Changing a minibinder's side chains against an XRE family regulator

The target is an XRE family transcriptional regulator from Bacillota, or possibly one domain of it.

Target sequence: MSGVRNEKMYQLRLKMGLSQRQVAEAVGISQSSYAMIEGGHRHPRKEVEKKLADFFGVTVDELFFGRDNHGSRLEEGEPEGGGGGARGSPGD

Starting minibinder: SPEERRRLLRRRMRRALRNLRRHARRYPDPEERREKETPEERRAFDQALAEAIAARRAYDAFVASQ

Co-folded model of the target and the binder:
Amino acid sequence: MSGVRNEKMYQLRLKMGLSQRQVAEAVGISQSSYAMIEGGHRHPRKEVEKKLADFFGVTVDELFFGRDNHGSRLEEGEPEGGGGGARGSPGD
Amino acid sequence: SPEERRRLLRRRMRRALRNLRRHARRYPDPEERREKETPEERRAFDQALAEAIAARRAYDAFVASQ
């Protein structure tokens, strides 16, 4: 994880039109921490992993483990069923 | 109860995030957003972002008070 930009997170942020500062504020971490995480210089604790995944509307696996995403997006509108089908984990 | 309050605040936070994502996905291509986003759409996005931040802060403050 050292020094390799998290491409999924970077692209998700750009698609939302947000700065790193705005994401950091919405998740409740410092901007510098977010920048280190997005830049691949730091892996977040599990709590922060989940906050970021929840913020972007993806799973932790999709966001942090280099999985091929098939480019699918969460359904807009009412995502209850669509998003839930991908979760599978009770975790929280 | 504290557990019910926590669940309520978390639900509100998740709803605010879904709403923010809906606004953000109106223009998934950054170049298209730059060219076509109206001032009204931008204001709605900014408001959705502010609401998501506020909901996060409320949840975090409640958890910290426990």

All structures and binding outcomes here are computed, so however plausible they seem, none is a measurement.

Round 1 makes three changes to the starting binder, one per helix: R21T, R33N and R56L. R21 hydrogen-bonds to the backbone of target D54 and F55, R33 does the same at target K15, and R56 rests against target A26, V27 and the like-charged K51. The variant scores far below the start. The model finds no reliable placement for it, perhaps because the shorter side chains cannot reach the target backbone. The start remains the current lead, the design on which each round builds.

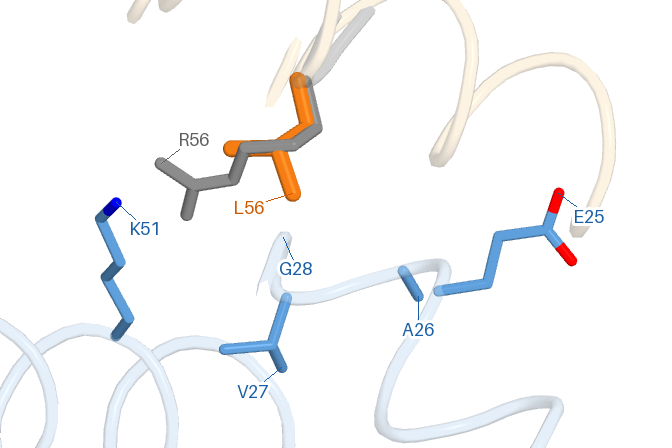
R56L is overlaid on the earlier pose near target E25, A26, V27 and K51, with the old side chain gray, the new one orange and target residues blue. These views use one predicted model apiece and draw its polar contacts as dashes; some don't hold up in repeat predictions, and the text doesn't count them.

Round 2 tries I53V in helix 3, where the isoleucine lies against target E25 and A26. This comes out behind in the prediction. Valine touches the same residues, probably covering them less fully. Elsewhere, binder P30 and R33 gain packing, but R21 loses its hydrogen bond to target F55.

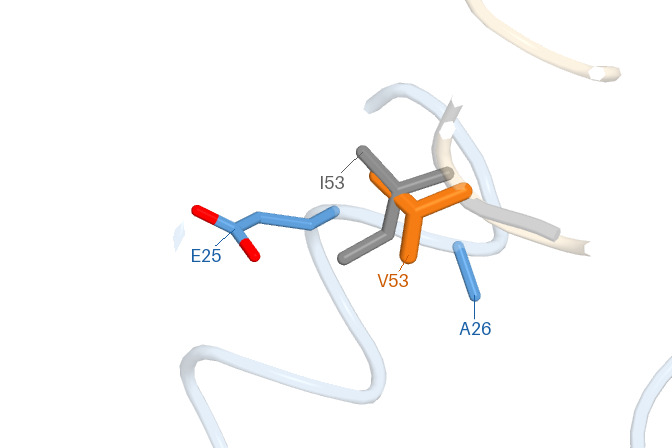
I53V is shown beside target E25 and A26.

Round 3 combines L17Y and R21S in helix 1 with L49Q in helix 3. L17 contacts target F55, whose backbone R21 holds, and L49 touches target L18 and Q22. By the model, the variant is far less likely to bind. It has no dependable pose, plausibly because nonpolar contacts turn more polar just as the arginine's reach is lost.

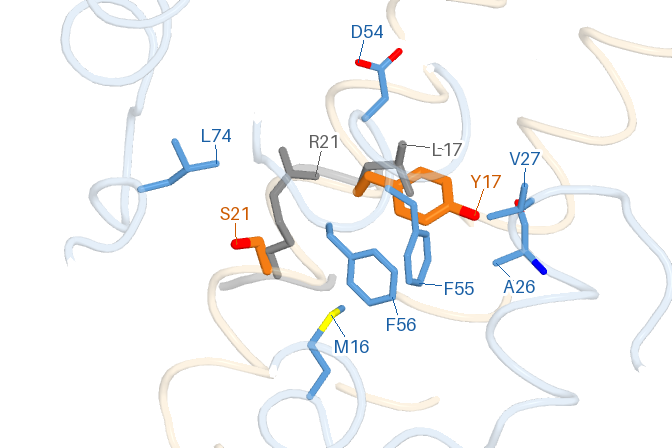
R21S and L17Y are overlaid on the earlier pose near target M16, D54, F55 and F56.

Round 4 brings A24P, P28D and F45I. A24 in helix 1 sits against target M16, loop residue P28 grazes target K15, and F45 in helix 3 meets target L18. The result is expected to be a much weaker binder, and its placement is uncertain. Proline may distort helix 1, though the three effects cannot be separated.

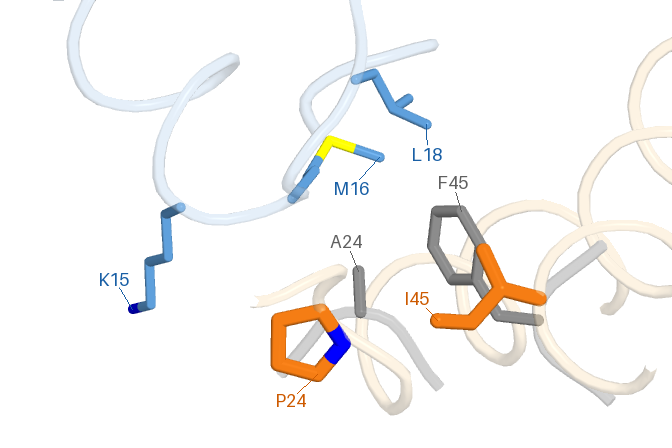
A24P and F45I appear with target K15, M16 and L18.

Round 5 tests R10K, R21K and F45R. R10 in helix 1 has no lasting target contact, R21 leans on target G57 besides bonding to the backbone, and F45 covers target L18. The variant scores below the current lead. In a shifted pose, K21 keeps the hydrogen bonds but not the packing, while R45 and R33 bond to the backbone of target G17 and L14, respectively. Binder R57 loses its salt bridge to target E25, which may help outweigh those gains.

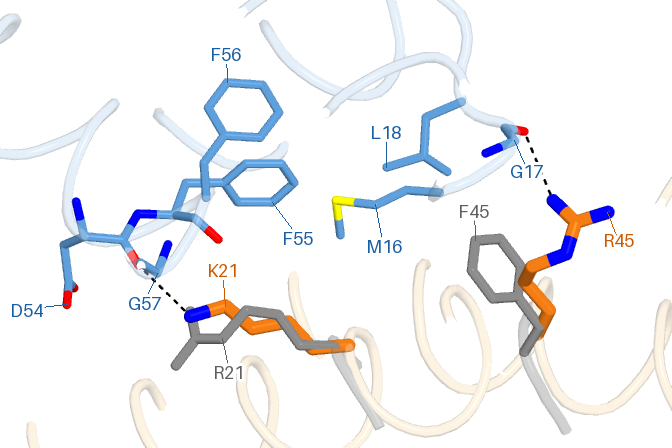
R21K and F45R are shown with target G17, L18, D54 and F55.

Round 6 makes R25K at a helix 1 position with no steady partner on the target. The prediction is about level, and the change is not kept. Lysine also stays free, as might be expected of so similar a residue. A salt bridge appears between binder D60 and target K51 without evident benefit.

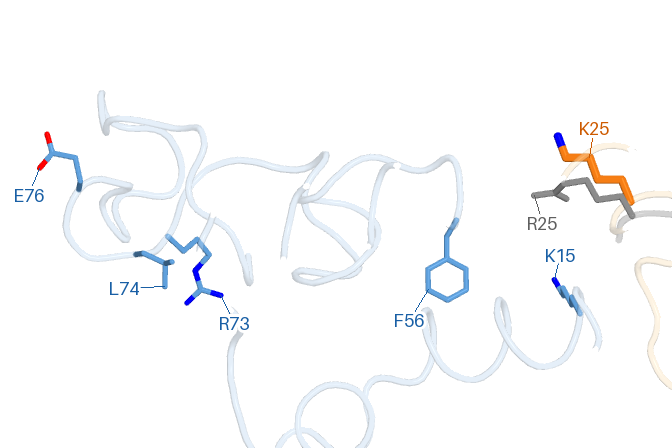
R25K is drawn with target K15, F56 and E76.

In round 7 the changes are L20P, R21K and R57F. L20 in helix 1 nestles against target M16 and F55, R21 holds the target backbone, and R57 in helix 3 pairs with target E25. This design comes out far behind in the prediction, with no trustworthy pose. Likely causes are a helix-breaking proline and the loss of a charge pair.

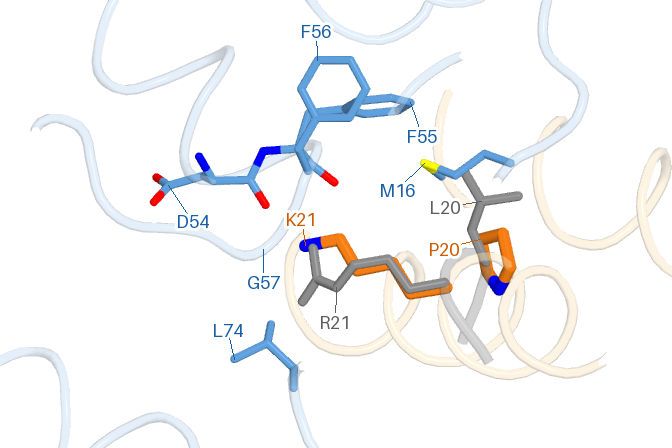
R21K and L20P are placed on the earlier pose near target M16, D54 and F55.

Round 8 uses I53S to replace the isoleucine lying over target E25 and A26. A weaker binder is expected. Serine only brushes target A26, and binder R57 loses its salt bridge, although D60 gains one with target K51. Together with the valine result, this suggests that position 53 benefits from isoleucine's nonpolar bulk.

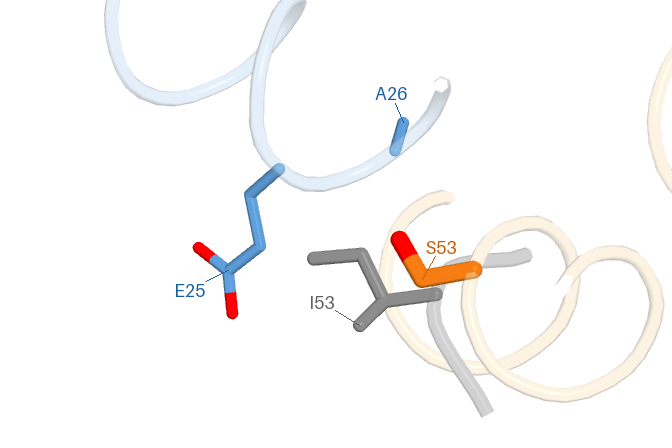
I53S is shown next to target E25 and A26.

Round 9 tries R33T in helix 2, replacing the arginine that bonds to the backbone of target K15. The variant is less likely to bind, by the model. The binder shifts, and T33 touches target R87 instead. Threonine is probably too short to make the original bond.

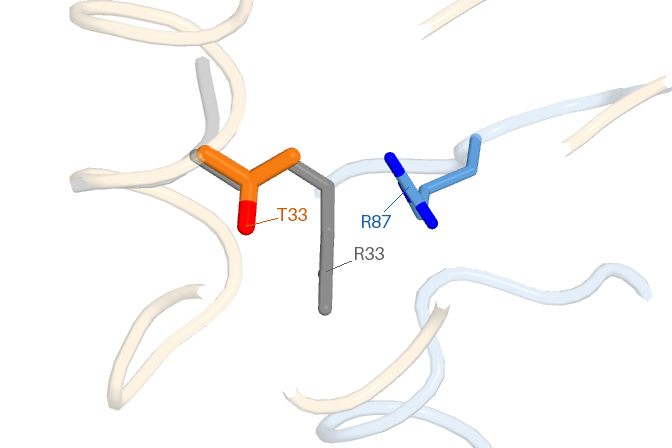
R33T is shown with target R87, with the old binder overlaid on the new pose.

Round 10 joins R14K, R25M and R56V. In helix 1, R14 skims target D54 and R25 is free, while R56 in helix 3 contacts target A26, V27 and K51. The combination scores below the current lead. M25 gains contact with target K15 and M16, R21 also reaches that methionine, and D60 pairs with target K51, which V56 does not touch. These mostly added contacts do not explain the decline.

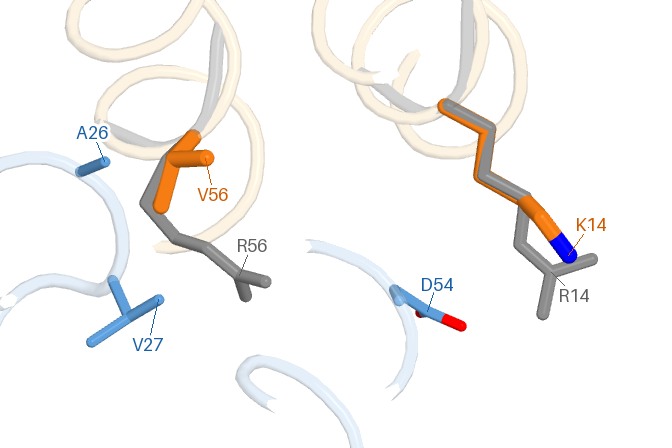
R56V and R14K appear with target A26, V27 and D54, with the old binder overlaid on the new pose.

Round 11 introduces R22M, L49R and R57T. R22 in helix 1 makes no regular contact, L49 lies against target L18 and Q22, and R57 pairs with target E25. The model makes binding far less likely and settles on no clear pose. Placing a charge at a largely nonpolar contact while removing a salt bridge could account for this.

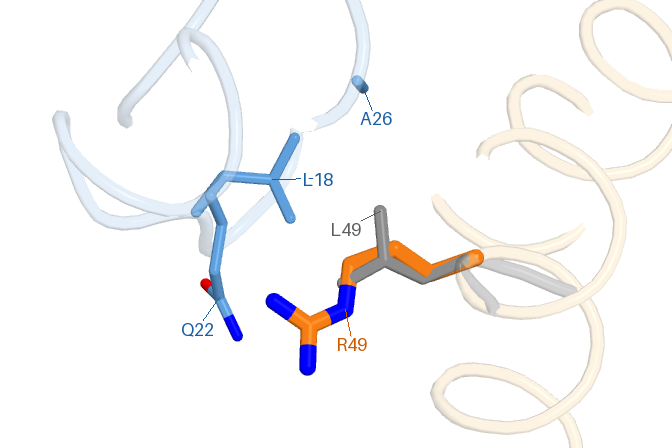
L49R is overlaid on the earlier pose near target L18, Q22 and A26.

Round 12 applies Y27F, P30I and R57N. Loop residue Y27 and helix 2 residue P30 lightly touch target K15 and L14, respectively, and R57 bridges to target E25. The variant scores far below the current lead. I30 now rests on target L14, but F27 and N57 have no stable partners, and R33 moves its backbone bond from target K15 to M16. The missing salt bridge is a reasonable suspect, though it is not tested alone.

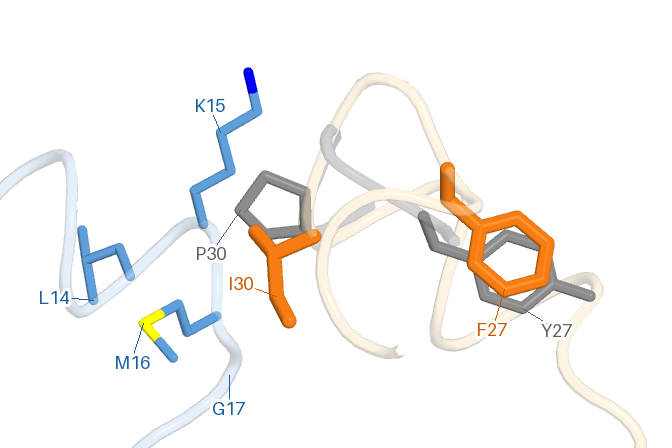
P30I and Y27F are shown with target L14, K15, M16 and G17.

Round 13 changes helix 3 with R42S, L49H and D60I. R42 has no steady contact, L49 meets target L18 and Q22, and D60 just reaches target K51. A much weaker binder is expected, and no convincing pose emerges. Histidine may fit the leucine's site poorly, and isoleucine cannot pair with a lysine.

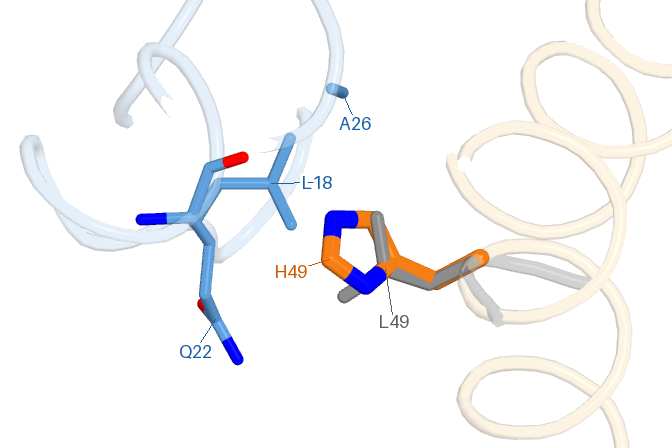
L49H is placed on the earlier pose beside target L18, Q22 and A26.

Round 14 makes R33Y, again at the arginine that bonds to the backbone of target K15. It comes out behind in the prediction. Tyrosine lies against target G17 without that hydrogen bond, suggesting that bulk alone cannot stand in for arginine's long, flexible donor.

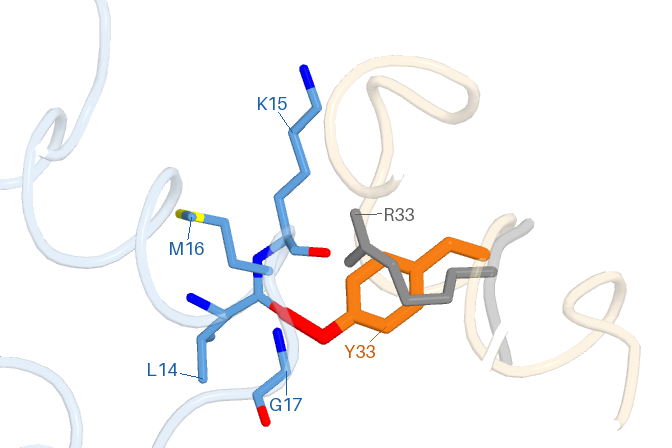
R33Y appears with target L14 through G17, with the old binder overlaid on the new pose.

Round 15 tests R25N, P30L and I53H. R25 is free, P30 grazes target L14, and I53 covers target E25 and A26. By the model, this design is far less likely to bind. Its pose is unresolved, so a poor fit of the polar histidine ring at position 53 is only one possible cause.

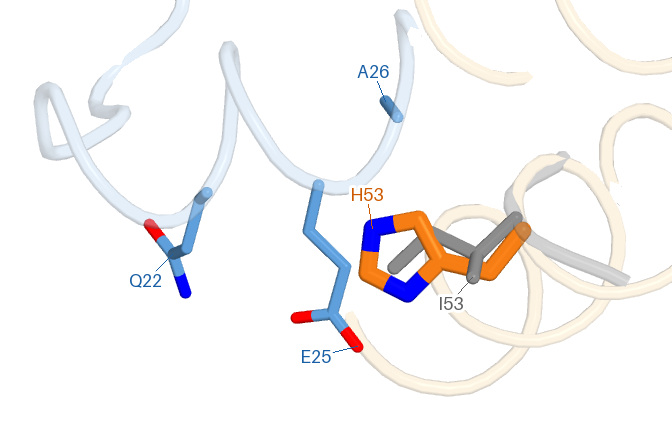
I53H is overlaid on the earlier pose near target Q22, E25 and A26.

Round 16 tries R10H in helix 1, where the arginine has no persistent contact with the target. The variant scores below the current lead. Histidine has none either, so the contacts offer no explanation.

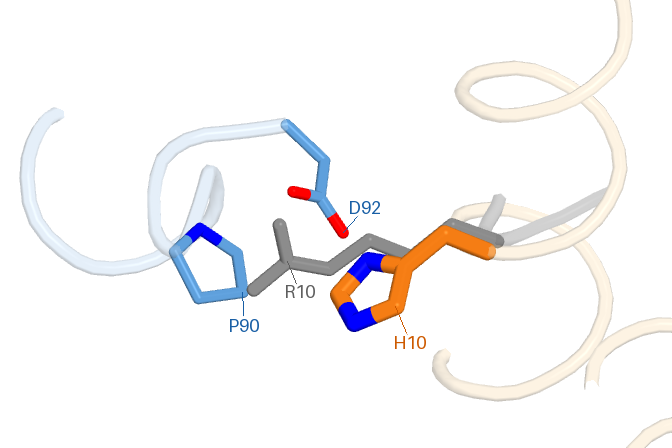
R10H is drawn with target P90 and D92.

Round 17 combines L20F, E31R and F45R. L20 sits against target M16 and F55, E31 in helix 2 has no steady partner, and F45 touches target L18. The design comes out far ahead in the prediction and becomes the current lead, with all three changes carried forward.

F20 now packs against target L18 and F55, R45 hydrogen-bonds to the backbone of target M16 and G17, and R31 stays free. Binder R25 and R33 gain bonds to the backbone of target F56 and L14, respectively. Binder L49 trades target L18 for F55, and R56 stops packing against target K51. Possibly the ring at position 20 takes over the nonpolar contact that position 45 gives up, a compensation missing when F45R appears in round 5. No single change can be given the credit.

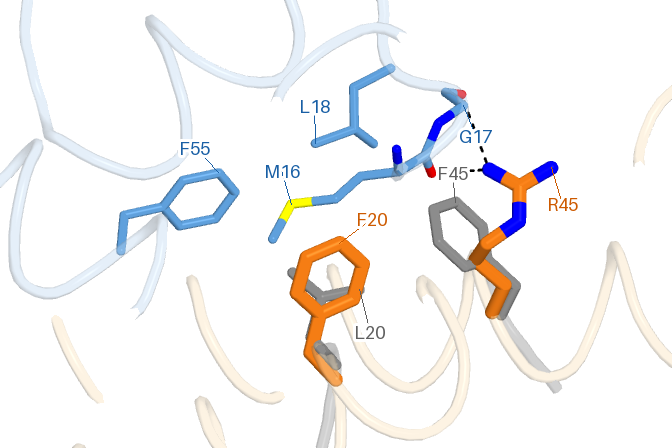
L20F and F45R are shown with target M16, G17, L18 and F55.

Round 18 makes P28E, R45T and L49Y. P28 brushes target K15, R45 holds the backbone of target M16 and G17, and L49 contacts target Q22 and F55. The variant is expected to be a much weaker binder than the current lead. E28 forms a salt bridge with target K15, and Y49 touches target L18 and Q22, bonding to the latter's backbone. However, T45 makes no lasting contact and position 49 leaves target F55, losses that probably outweigh the gains.

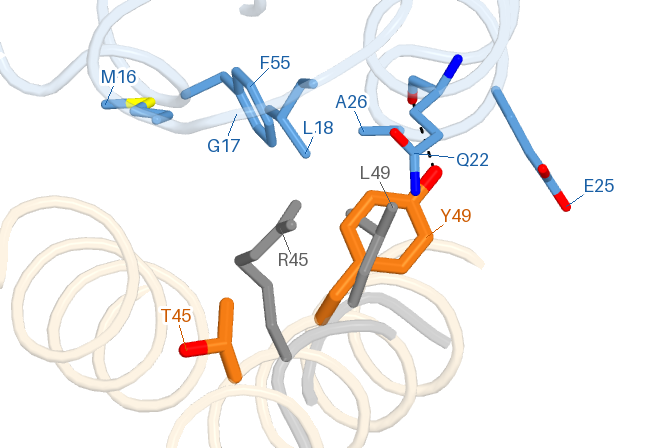
L49Y and R45T appear with target M16, G17, L18, Q22 and F55.

Round 19 tries A52F in helix 3, where the alanine has no steady contact with the target. It scores above the current lead and is kept. F52 reaches target A26 and F55, apparently filling nonpolar space that a methyl group leaves open. Binder F20 adds packing against target M16, and R45 against target G17, while R21 loses contact with target G57 and R33 its bond to target L14.

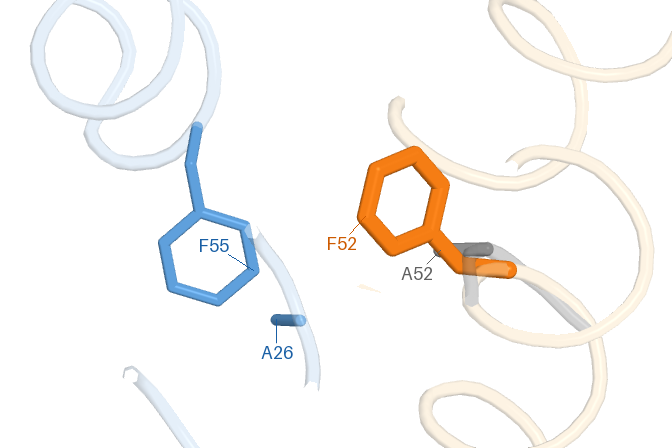
A52F is shown with target A26 and F55.

The best design overall carries L20F, E31R, F45R and A52F. It comes out far ahead of the start in the prediction, with a confidently modelled interface.

Its sequence: SPEERRRLLRRRMRRALRNFRRHARRYPDPRERREKETPEERRARDQALAEFIAARRAYDAFVASQ

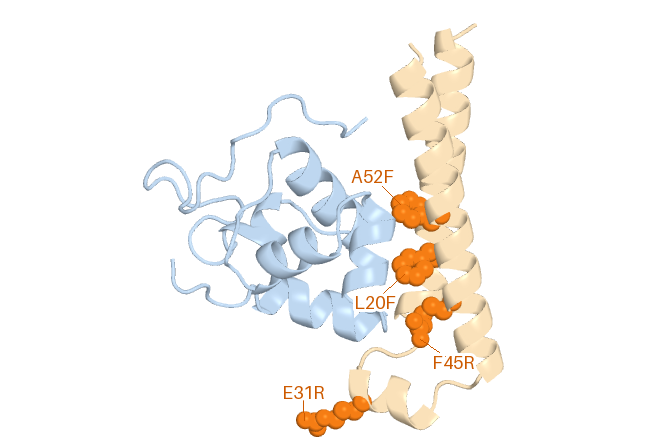
The whole final complex shows the target in pale blue and the binder in pale orange, with side chains that differ from the start as orange spheres.

The predictions favor a nonpolar center built around target F55, M16, L18 and A26. Binder L17, F20, L49 and F52 all meet target F55, with A24 against target M16 and I53 over target E25 and A26. Phenylalanine at position 52 is the one gain shown by a change made alone, while phenylalanine at 20 is favored as part of a group. At position 53, isoleucine is preferred to the smaller valine and serine.

Around that center, the predictions favor long hydrogen-bond donors that reach the target's backbone, supplied by binder R21, R25, R33, R45 and R56. The evidence is most direct at position 33, where both threonine and tyrosine score below arginine. Binder R57 pairs with target E25, and every variant losing that salt bridge falls behind, though always with other differences. Binder D60 pairs with target K51, but gaining that pair does not by itself signal improvement.

The predictions argue against shortening the arginines that hold the target's backbone. From changes made in groups, they also caution against proline within helix 1 and polar or charged replacements for binder L49. New contacts at the edge are not expected to make up for losing the central packing or the hydrogen bonds around it.